# Substitutions in an antibody Fv against a Panagrolaimus peptidase A2 domain-containing protein

Target sequence: MPLCRKILSFDQENVPKIMISPKINGKVFEFILDTGAFATMANKEVWEAIGKPYLHPSNRAVGGIGGHVLPLGRCRVSVEIHGKTSREWLYIIENGMMLFGRNWIDSLTIKIEH

Starting Fv: VH: QVQLQESGAELVRPGASVKLSCKASGYTFTGYYMNWVKQRPGQGLEWIGNIYTATGSINYNQKFKDKATLTVDKSSNTAYIQLSSPTSEDSAVYYCTREEEGIAYWGQGTTLTVSA VL: DIQLTQSPALMSASPGEKVTMTCSASSSVGPIYWYQQKPRSSPKPWIYLTSNLVSGVPARFSGSGSGTSYSLTISSMEAEDAATYYCQQDKRTPYTFGGGTKLELK

Co-folded model of the target and the binder:
């Protein structure tokens, strides 16, 4: 089972965030683990960095604790964590935090320790 | 429109390495997985692996990791599969496929025959 | 590896009959893809993302399912539908295909 590494944000005074670094279509990105979000989401810059995979329409607002936005769309990506690889839906938002949501937590059987 | 043109049929002796090609046209080559699929005569379909053209990331079926090497040449919009030390078990039709919008576009297939 | 088992391996149907074939996975998958292959031809994409018909596929075809159980249905068999149908998963590497269902006319 993949193990998440806890990383404290130095720009924030207070609450530790659990960070996770999936490899998406061959490139590694840093996400905040957010069990309050269903959808795993990334910003437009990530989408461009992975080669602008096709965006399927998405009719639903996505988000987590900070609120919901209408995504630009969703794309199928290959996600690798600890040598396991699967295809997952990634929602693309114009701006915002990189959230690793329940759809990937459940599918990739992510366990949180510590 | 989208076309995947595979190289012509090959007849090789056992052990003679062979490299098959898949030239893409009608779309922007980068940003898609290119898959390779094997079909032996009268048999089903077997996924060999894929390569993501934007980043070069490769996923191999472990069954083929010591048999097949996947590469791309972005300047010629061409994907390659190289088969090392071919045996009669490698005689098959080899397809390249590219996914877009969940729909796979298939090449016409390359027949490889490995004979003594 | 996720094994896909297609049933039946071989079936026949007369024109106008309803045809249903299944694809069963050894662990949860989704979405899945269906391909039609006729002799001496490459596989043709037929149904993608479990239930969407590829452009040009007749409306008599449908796909459904979730988890470990999926199906392809032809509401009314036509002669041109005789072919071998394969299902495929792309949830986990290695991606795998079912062994195929050969559908014969009559």

The target is a peptidase A2 domain-containing protein from Panagrolaimus, possibly a single domain of it. The site spans a strand surface (R76, S78, K84 to W89), loops at N25 to K27 and G51 to H56, and helical residues I50, S107 and L108.

Antibody residues are marked HC (heavy chain) or LC (light chain) and numbered sequentially along each chain; unmarked residues belong to the target. All structures and changes in binding are computed predictions, not measurements. Each variant is compared with the reference, the best design so far, which is initially the starting Fv.

## LC K to Y at position 91

Changing K to Y at LC position 91 is predicted to weaken binding sharply. In the reference, this CDR-L3 lysine forms a salt bridge with E88, a hydrogen bond to S107 and a backbone pairing with R87. The variant cannot be placed reliably on the target, perhaps because a rigid, neutral ring fits poorly where a flexible cation lay.

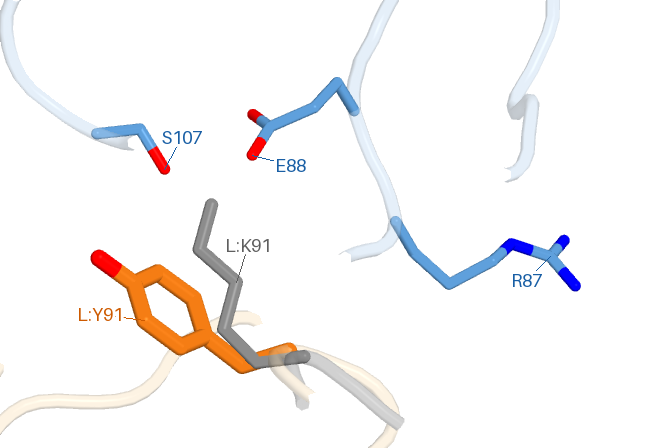
LC K to Y at position 91, overlaid on the reference pose, with the old side chain gray, the new one orange and target residues R87, E88 and S107 blue. Dashes in these pictures mark polar contacts in a single prediction; the text follows the consensus of the predictions, so the two can differ.

## LC T to H at position 93

Substituting T to H at LC position 93 leaves predicted binding essentially unchanged. Either CDR-L3 side chain rests against T85, suggesting room for a larger residue. An added contact between HC E101 and H56 brings no evident benefit, and the reference stands.

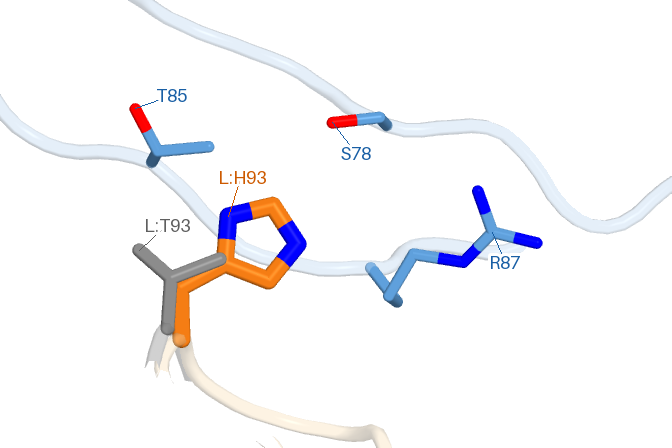
LC T to H at position 93, with S78, T85 and R87.

## HC S to A at position 57 and G to D at position 102

Together, S to A at HC position 57 and G to D at HC position 102 are predicted to strengthen binding. In CDR-H2, the serine grazes G26 and the alanine only grazes N25 and G26. In CDR-H3, the aspartate hydrogen-bonds to H56, where glycine has no lasting contact. LC Y95 also gains a hydrogen bond to R87, and LC K91 to its backbone.

The carboxylate reaching H56 is a plausible contributor, but neither substitution is tested alone. Both enter the reference.

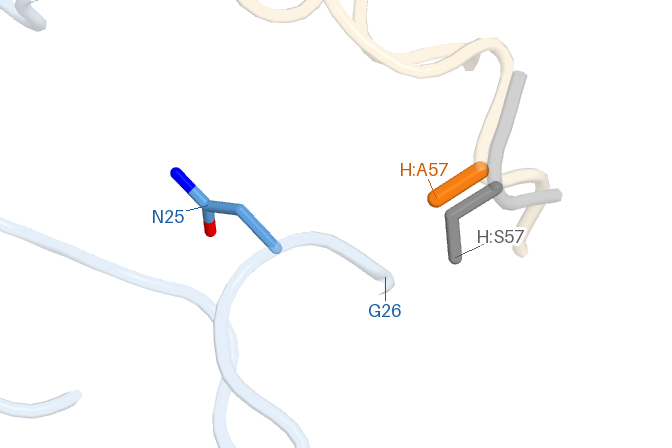
HC S to A at position 57, with N25 and G26.

## LC R to S at position 92

The substitution of R to S at LC position 92 is predicted to diminish binding. The CDR-L3 arginine lies against S86 and hydrogen-bonds to it and to the S107 backbone. Serine merely brushes T85 and S86, and neighbouring LC K91 loses a hydrogen bond to the R87 backbone. Serine is probably too short to span the strand and helix.

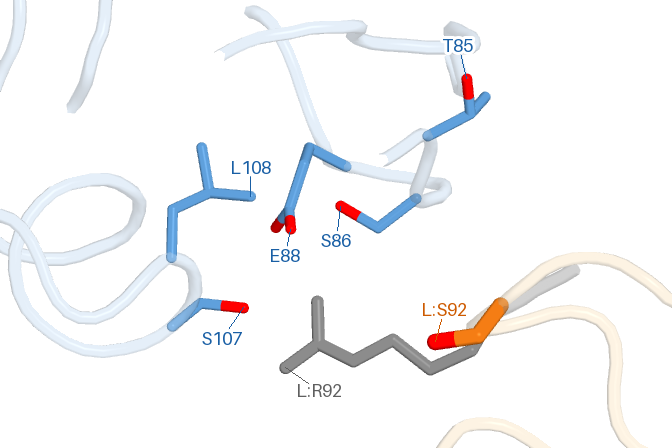
LC R to S at position 92, with T85, S86, E88, S107 and L108.

## HC A to S at position 54

Changing A to S at HC position 54 is predicted to weaken binding. This CDR-H2 alanine lightly contacts I50 and G51, whereas serine finds no stable partner, and the hydrogen bond from LC Y95 to R87 disappears. A hydroxyl may suit this nonpolar edge less well, though such faint contacts explain little.

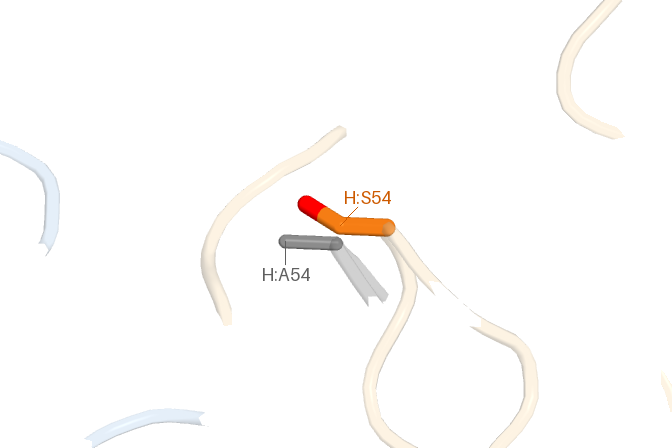
HC A to S at position 54, with the reference overlaid on the variant's pose and no target residue near enough to draw.

## HC Y to S at position 32 and LC K to Y at position 91

Combining Y to S at HC position 32 with K to Y at LC position 91 is predicted to diminish binding greatly. In the reference, HC Y32 in CDR-H1 skims Y54, while LC K91 engages R87, E88 and S107. No dependable bound arrangement emerges for the variant. The LC substitution has that effect alone in the starting Fv, so it may suffice here, leaving the HC substitution's effect unknown.

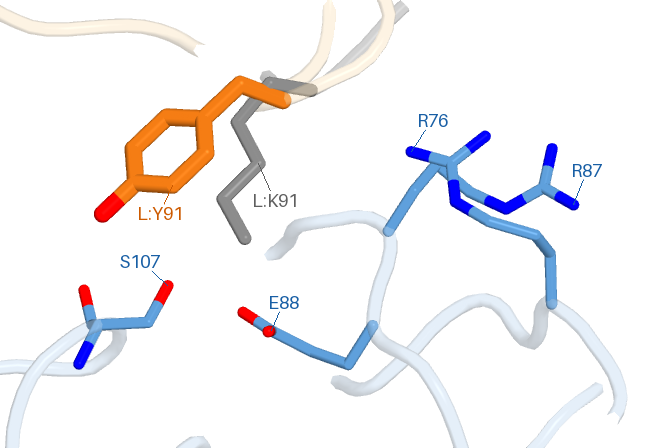
LC K to Y at position 91, overlaid on the reference pose, with R76, R87, E88 and S107.

## HC G to D at position 31

The change of G to D at HC position 31 is predicted to weaken binding severely. The CDR-H1 glycine sits at the fringe of G51, P53 and Y54, and with aspartate the placement of the Fv becomes uncertain. Those light contacts do not account for the loss; there may be no room for a charged side chain, or the loop may need glycine's flexibility.

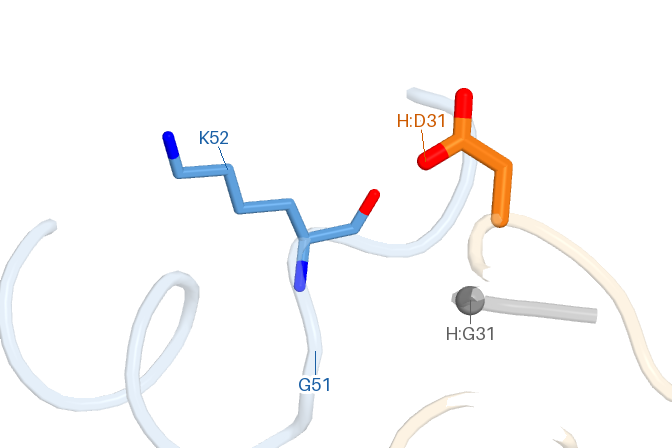
HC G to D at position 31, with G51 and K52.

## HC Y to K at position 33 and LC T to G at position 93

Pairing Y to K at HC position 33 with T to G at LC position 93 is predicted to diminish binding sharply. HC Y33 in CDR-H1 hydrogen-bonds to N25 and lies against N25 and S78, while LC T93 now only grazes T85. The variant yields no trustworthy complex. Lysine removes a ring and adds positive charge near R87, and glycine may loosen CDR-L3, but their effects cannot be separated.

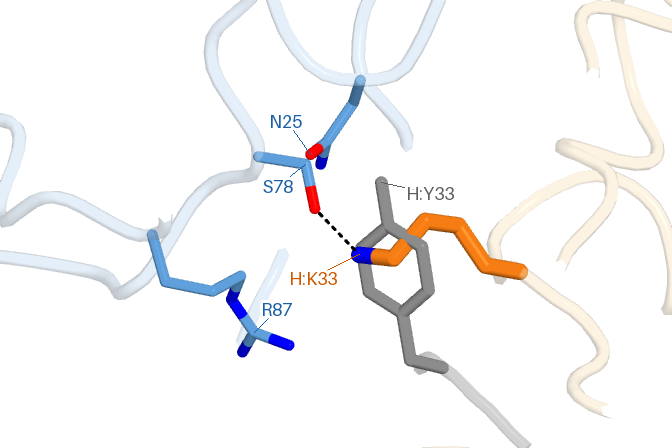
HC Y to K at position 33, with N25, S78 and R87.

## HC Y to S at position 52

Substituting Y to S at HC position 52 is predicted to weaken binding greatly. The CDR-H2 tyrosine presses against N25 and hydrogen-bonds to both N25 and the I50 backbone. The serine variant has no well-defined binding mode, suggesting that a hydroxyl is of little use without the ring's surface and reach.

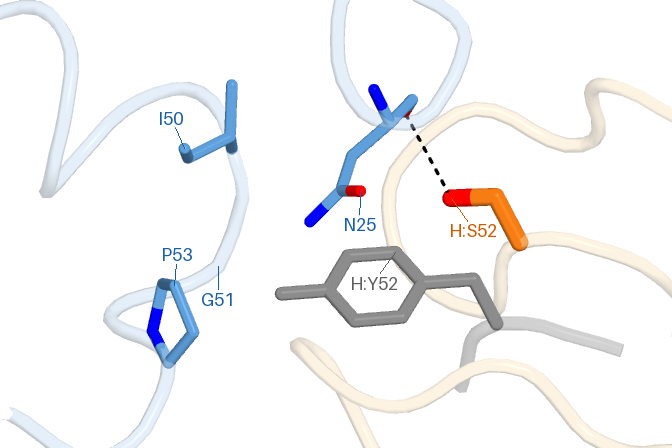
HC Y to S at position 52, with N25, I50, G51 and P53.

## LC K to D at position 91

Changing K to D at LC position 91 is predicted to diminish binding severely. The lysine bonds with R87, E88 and S107, whereas the aspartate variant cannot be positioned with confidence. Repulsion from E88 may contribute, but neutral tyrosine fares badly too, so lysine's length and flexibility may also matter.

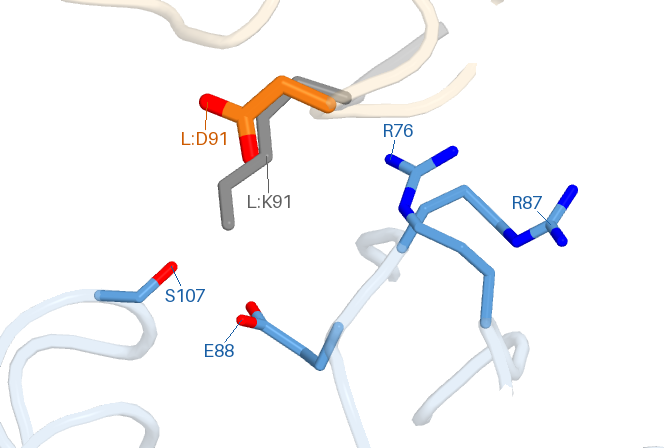
LC K to D at position 91, overlaid on the reference pose, with R76, R87, E88 and S107.

## HC Y to M at position 52

The substitution of Y to M at HC position 52 is predicted to weaken binding sharply. Methionine cannot reproduce tyrosine's hydrogen bonds to N25 and I50, and the modelled complex is unreliable. Together with the serine result, this suggests that neither hydrophobic bulk nor a hydroxyl is enough alone.

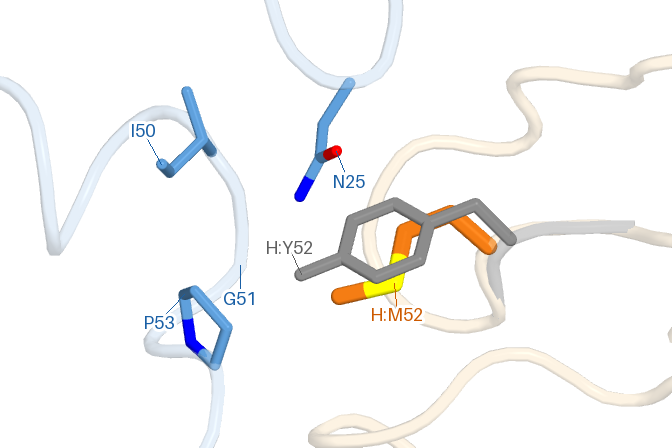
HC Y to M at position 52, with N25, I50, G51 and P53.

## HC E to L at position 101

Changing E to L at HC position 101 is predicted to boost binding greatly. The CDR-H3 glutamate rests on Y54, whereas leucine settles against H56, R76 and W89. Their rings and the arginine's aliphatic stem probably suit a nonpolar partner. Nearby, HC E100 gains a hydrogen bond to H56, HC I103 meets Y54, and LC D90 gains contact with R87.

LC K91 gives up its E88 salt bridge and its bonds to the R87 backbone, a cost that the new contacts apparently outweigh. This variant becomes the reference.

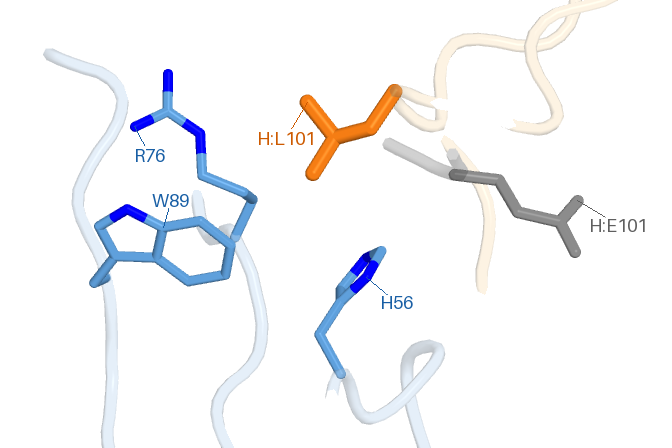
HC E to L at position 101, with H56, R76 and W89 and the earlier binder overlaid on the new pose.

## LC L to F at position 49

Substituting L to F at LC position 49 is predicted to diminish binding greatly. The CDR-L2 leucine just reaches W89, while phenylalanine lies against H56 and W89, and LC K91 recovers its bonds to R87 and E88. However, HC E100 loses its hydrogen bond to H56, HC I103 leaves Y54, and HC Y33 leaves R87. The larger ring may compete for the surface that CDR-H3 occupies.

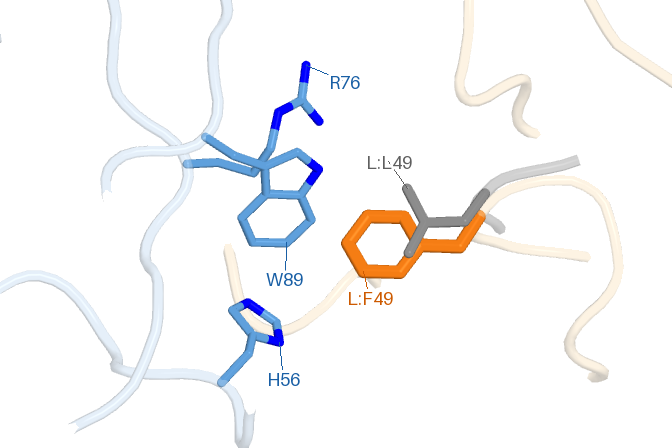
LC L to F at position 49, with H56, R76 and W89.

## HC Y to N at position 52 and LC Y to W at position 95

Together, Y to N at HC position 52 and Y to W at LC position 95 are predicted to weaken binding severely. In the reference, HC Y52 engages N25 and the I50 backbone, and LC Y95 in CDR-L3 leans on R87. No credible arrangement is found for the variant. The other replacements of HC Y52 make that change a likely cause, so tryptophan at LC position 95 cannot be judged.

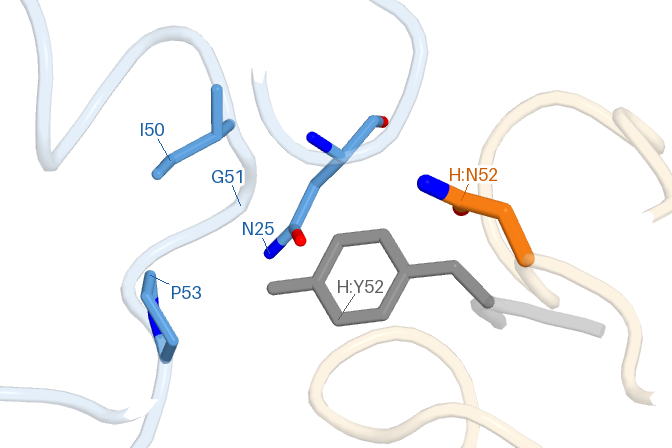
HC Y to N at position 52, overlaid on the reference pose, with N25, I50, G51 and P53.

## LC D to S at position 90

The change of D to S at LC position 90 is predicted to diminish binding sharply. The CDR-L3 aspartate forms a salt bridge with R76 and sits against R87; serine keeps only a marginal contact with R87. HC E100 loses its hold on Y54 and H56, and HC I103 on Y54, although LC K91 regains bonds to R87 and E88. Pairing R76 with a carboxylate may therefore also help seat CDR-H3.

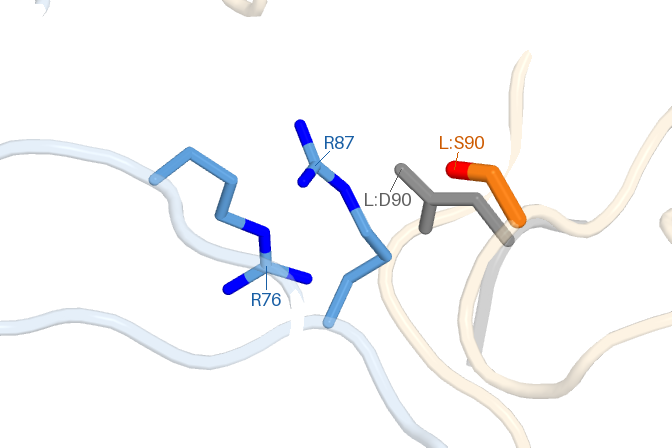
LC D to S at position 90, with R76 and R87.

## HC Y to W at position 33

Changing Y to W at HC position 33 is predicted to strengthen binding. Like tyrosine, tryptophan hydrogen-bonds to N25 and lies against N25, S78 and R87. The unchanged partners do not explain the gain, but the broader indole may cover them more fully while still donating a hydrogen bond. The substitution is retained.

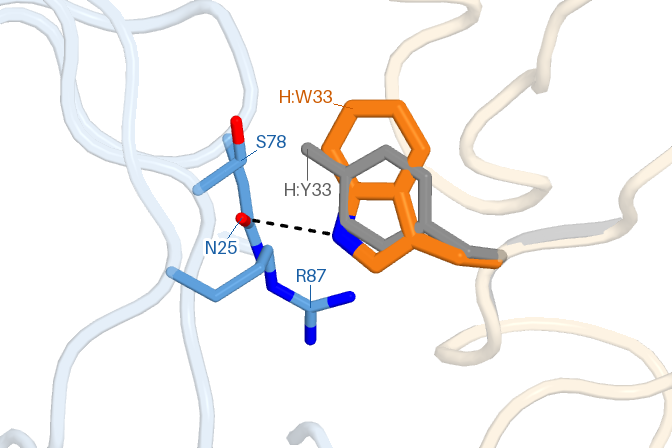
HC Y to W at position 33, with N25, S78 and R87.

## The resulting design and the target's preferences

The best design overall carries four HC substitutions: Y to W at position 33, S to A at position 57, E to L at position 101 and G to D at position 102. Its interface is confidently modelled, and it is predicted to bind far more strongly than the starting Fv.

Final Fv: VH: QVQLQESGAELVRPGASVKLSCKASGYTFTGYWMNWVKQRPGQGLEWIGNIYTATGAINYNQKFKDKATLTVDKSSNTAYIQLSSPTSEDSAVYYCTREELDIAYWGQGTTLTVSA VL: DIQLTQSPALMSASPGEKVTMTCSASSSVGPIYWYQQKPRSSPKPWIYLTSNLVSGVPARFSGSGSGTSYSLTISSMEAEDAATYYCQQDKRTPYTFGGGTKLELK

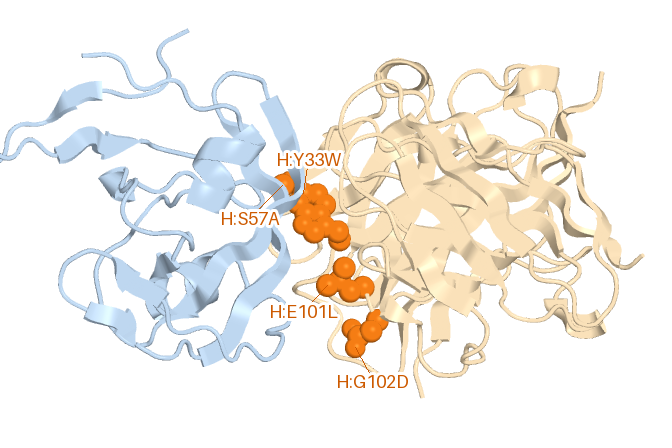
The final complex, with the target pale blue, the binder pale orange and side chains that differ from the start as orange spheres.

The predictions favor acidic partners for the target's central arginines: LC D90 for R76 and, though never varied, HC E99 for R87. Around N25 they favor aromatic side chains that can hydrogen-bond, namely tryptophan at HC position 33 and tyrosine at HC position 52. The patch formed by H56, R76 and W89 suits nonpolar leucine at HC position 101, with neighbouring CDR-H3 residues covering Y54. Near S107, long basic side chains are preferred at LC positions 91 and 92, while LC position 93 tolerates histidine.

The predictions argue against removing the ring at HC position 52 or the charge at LC position 90. Lightly contacting positions also need care: aspartate at HC position 31, serine at HC position 54 and, alongside HC L101, phenylalanine at LC position 49 are all expected to weaken binding.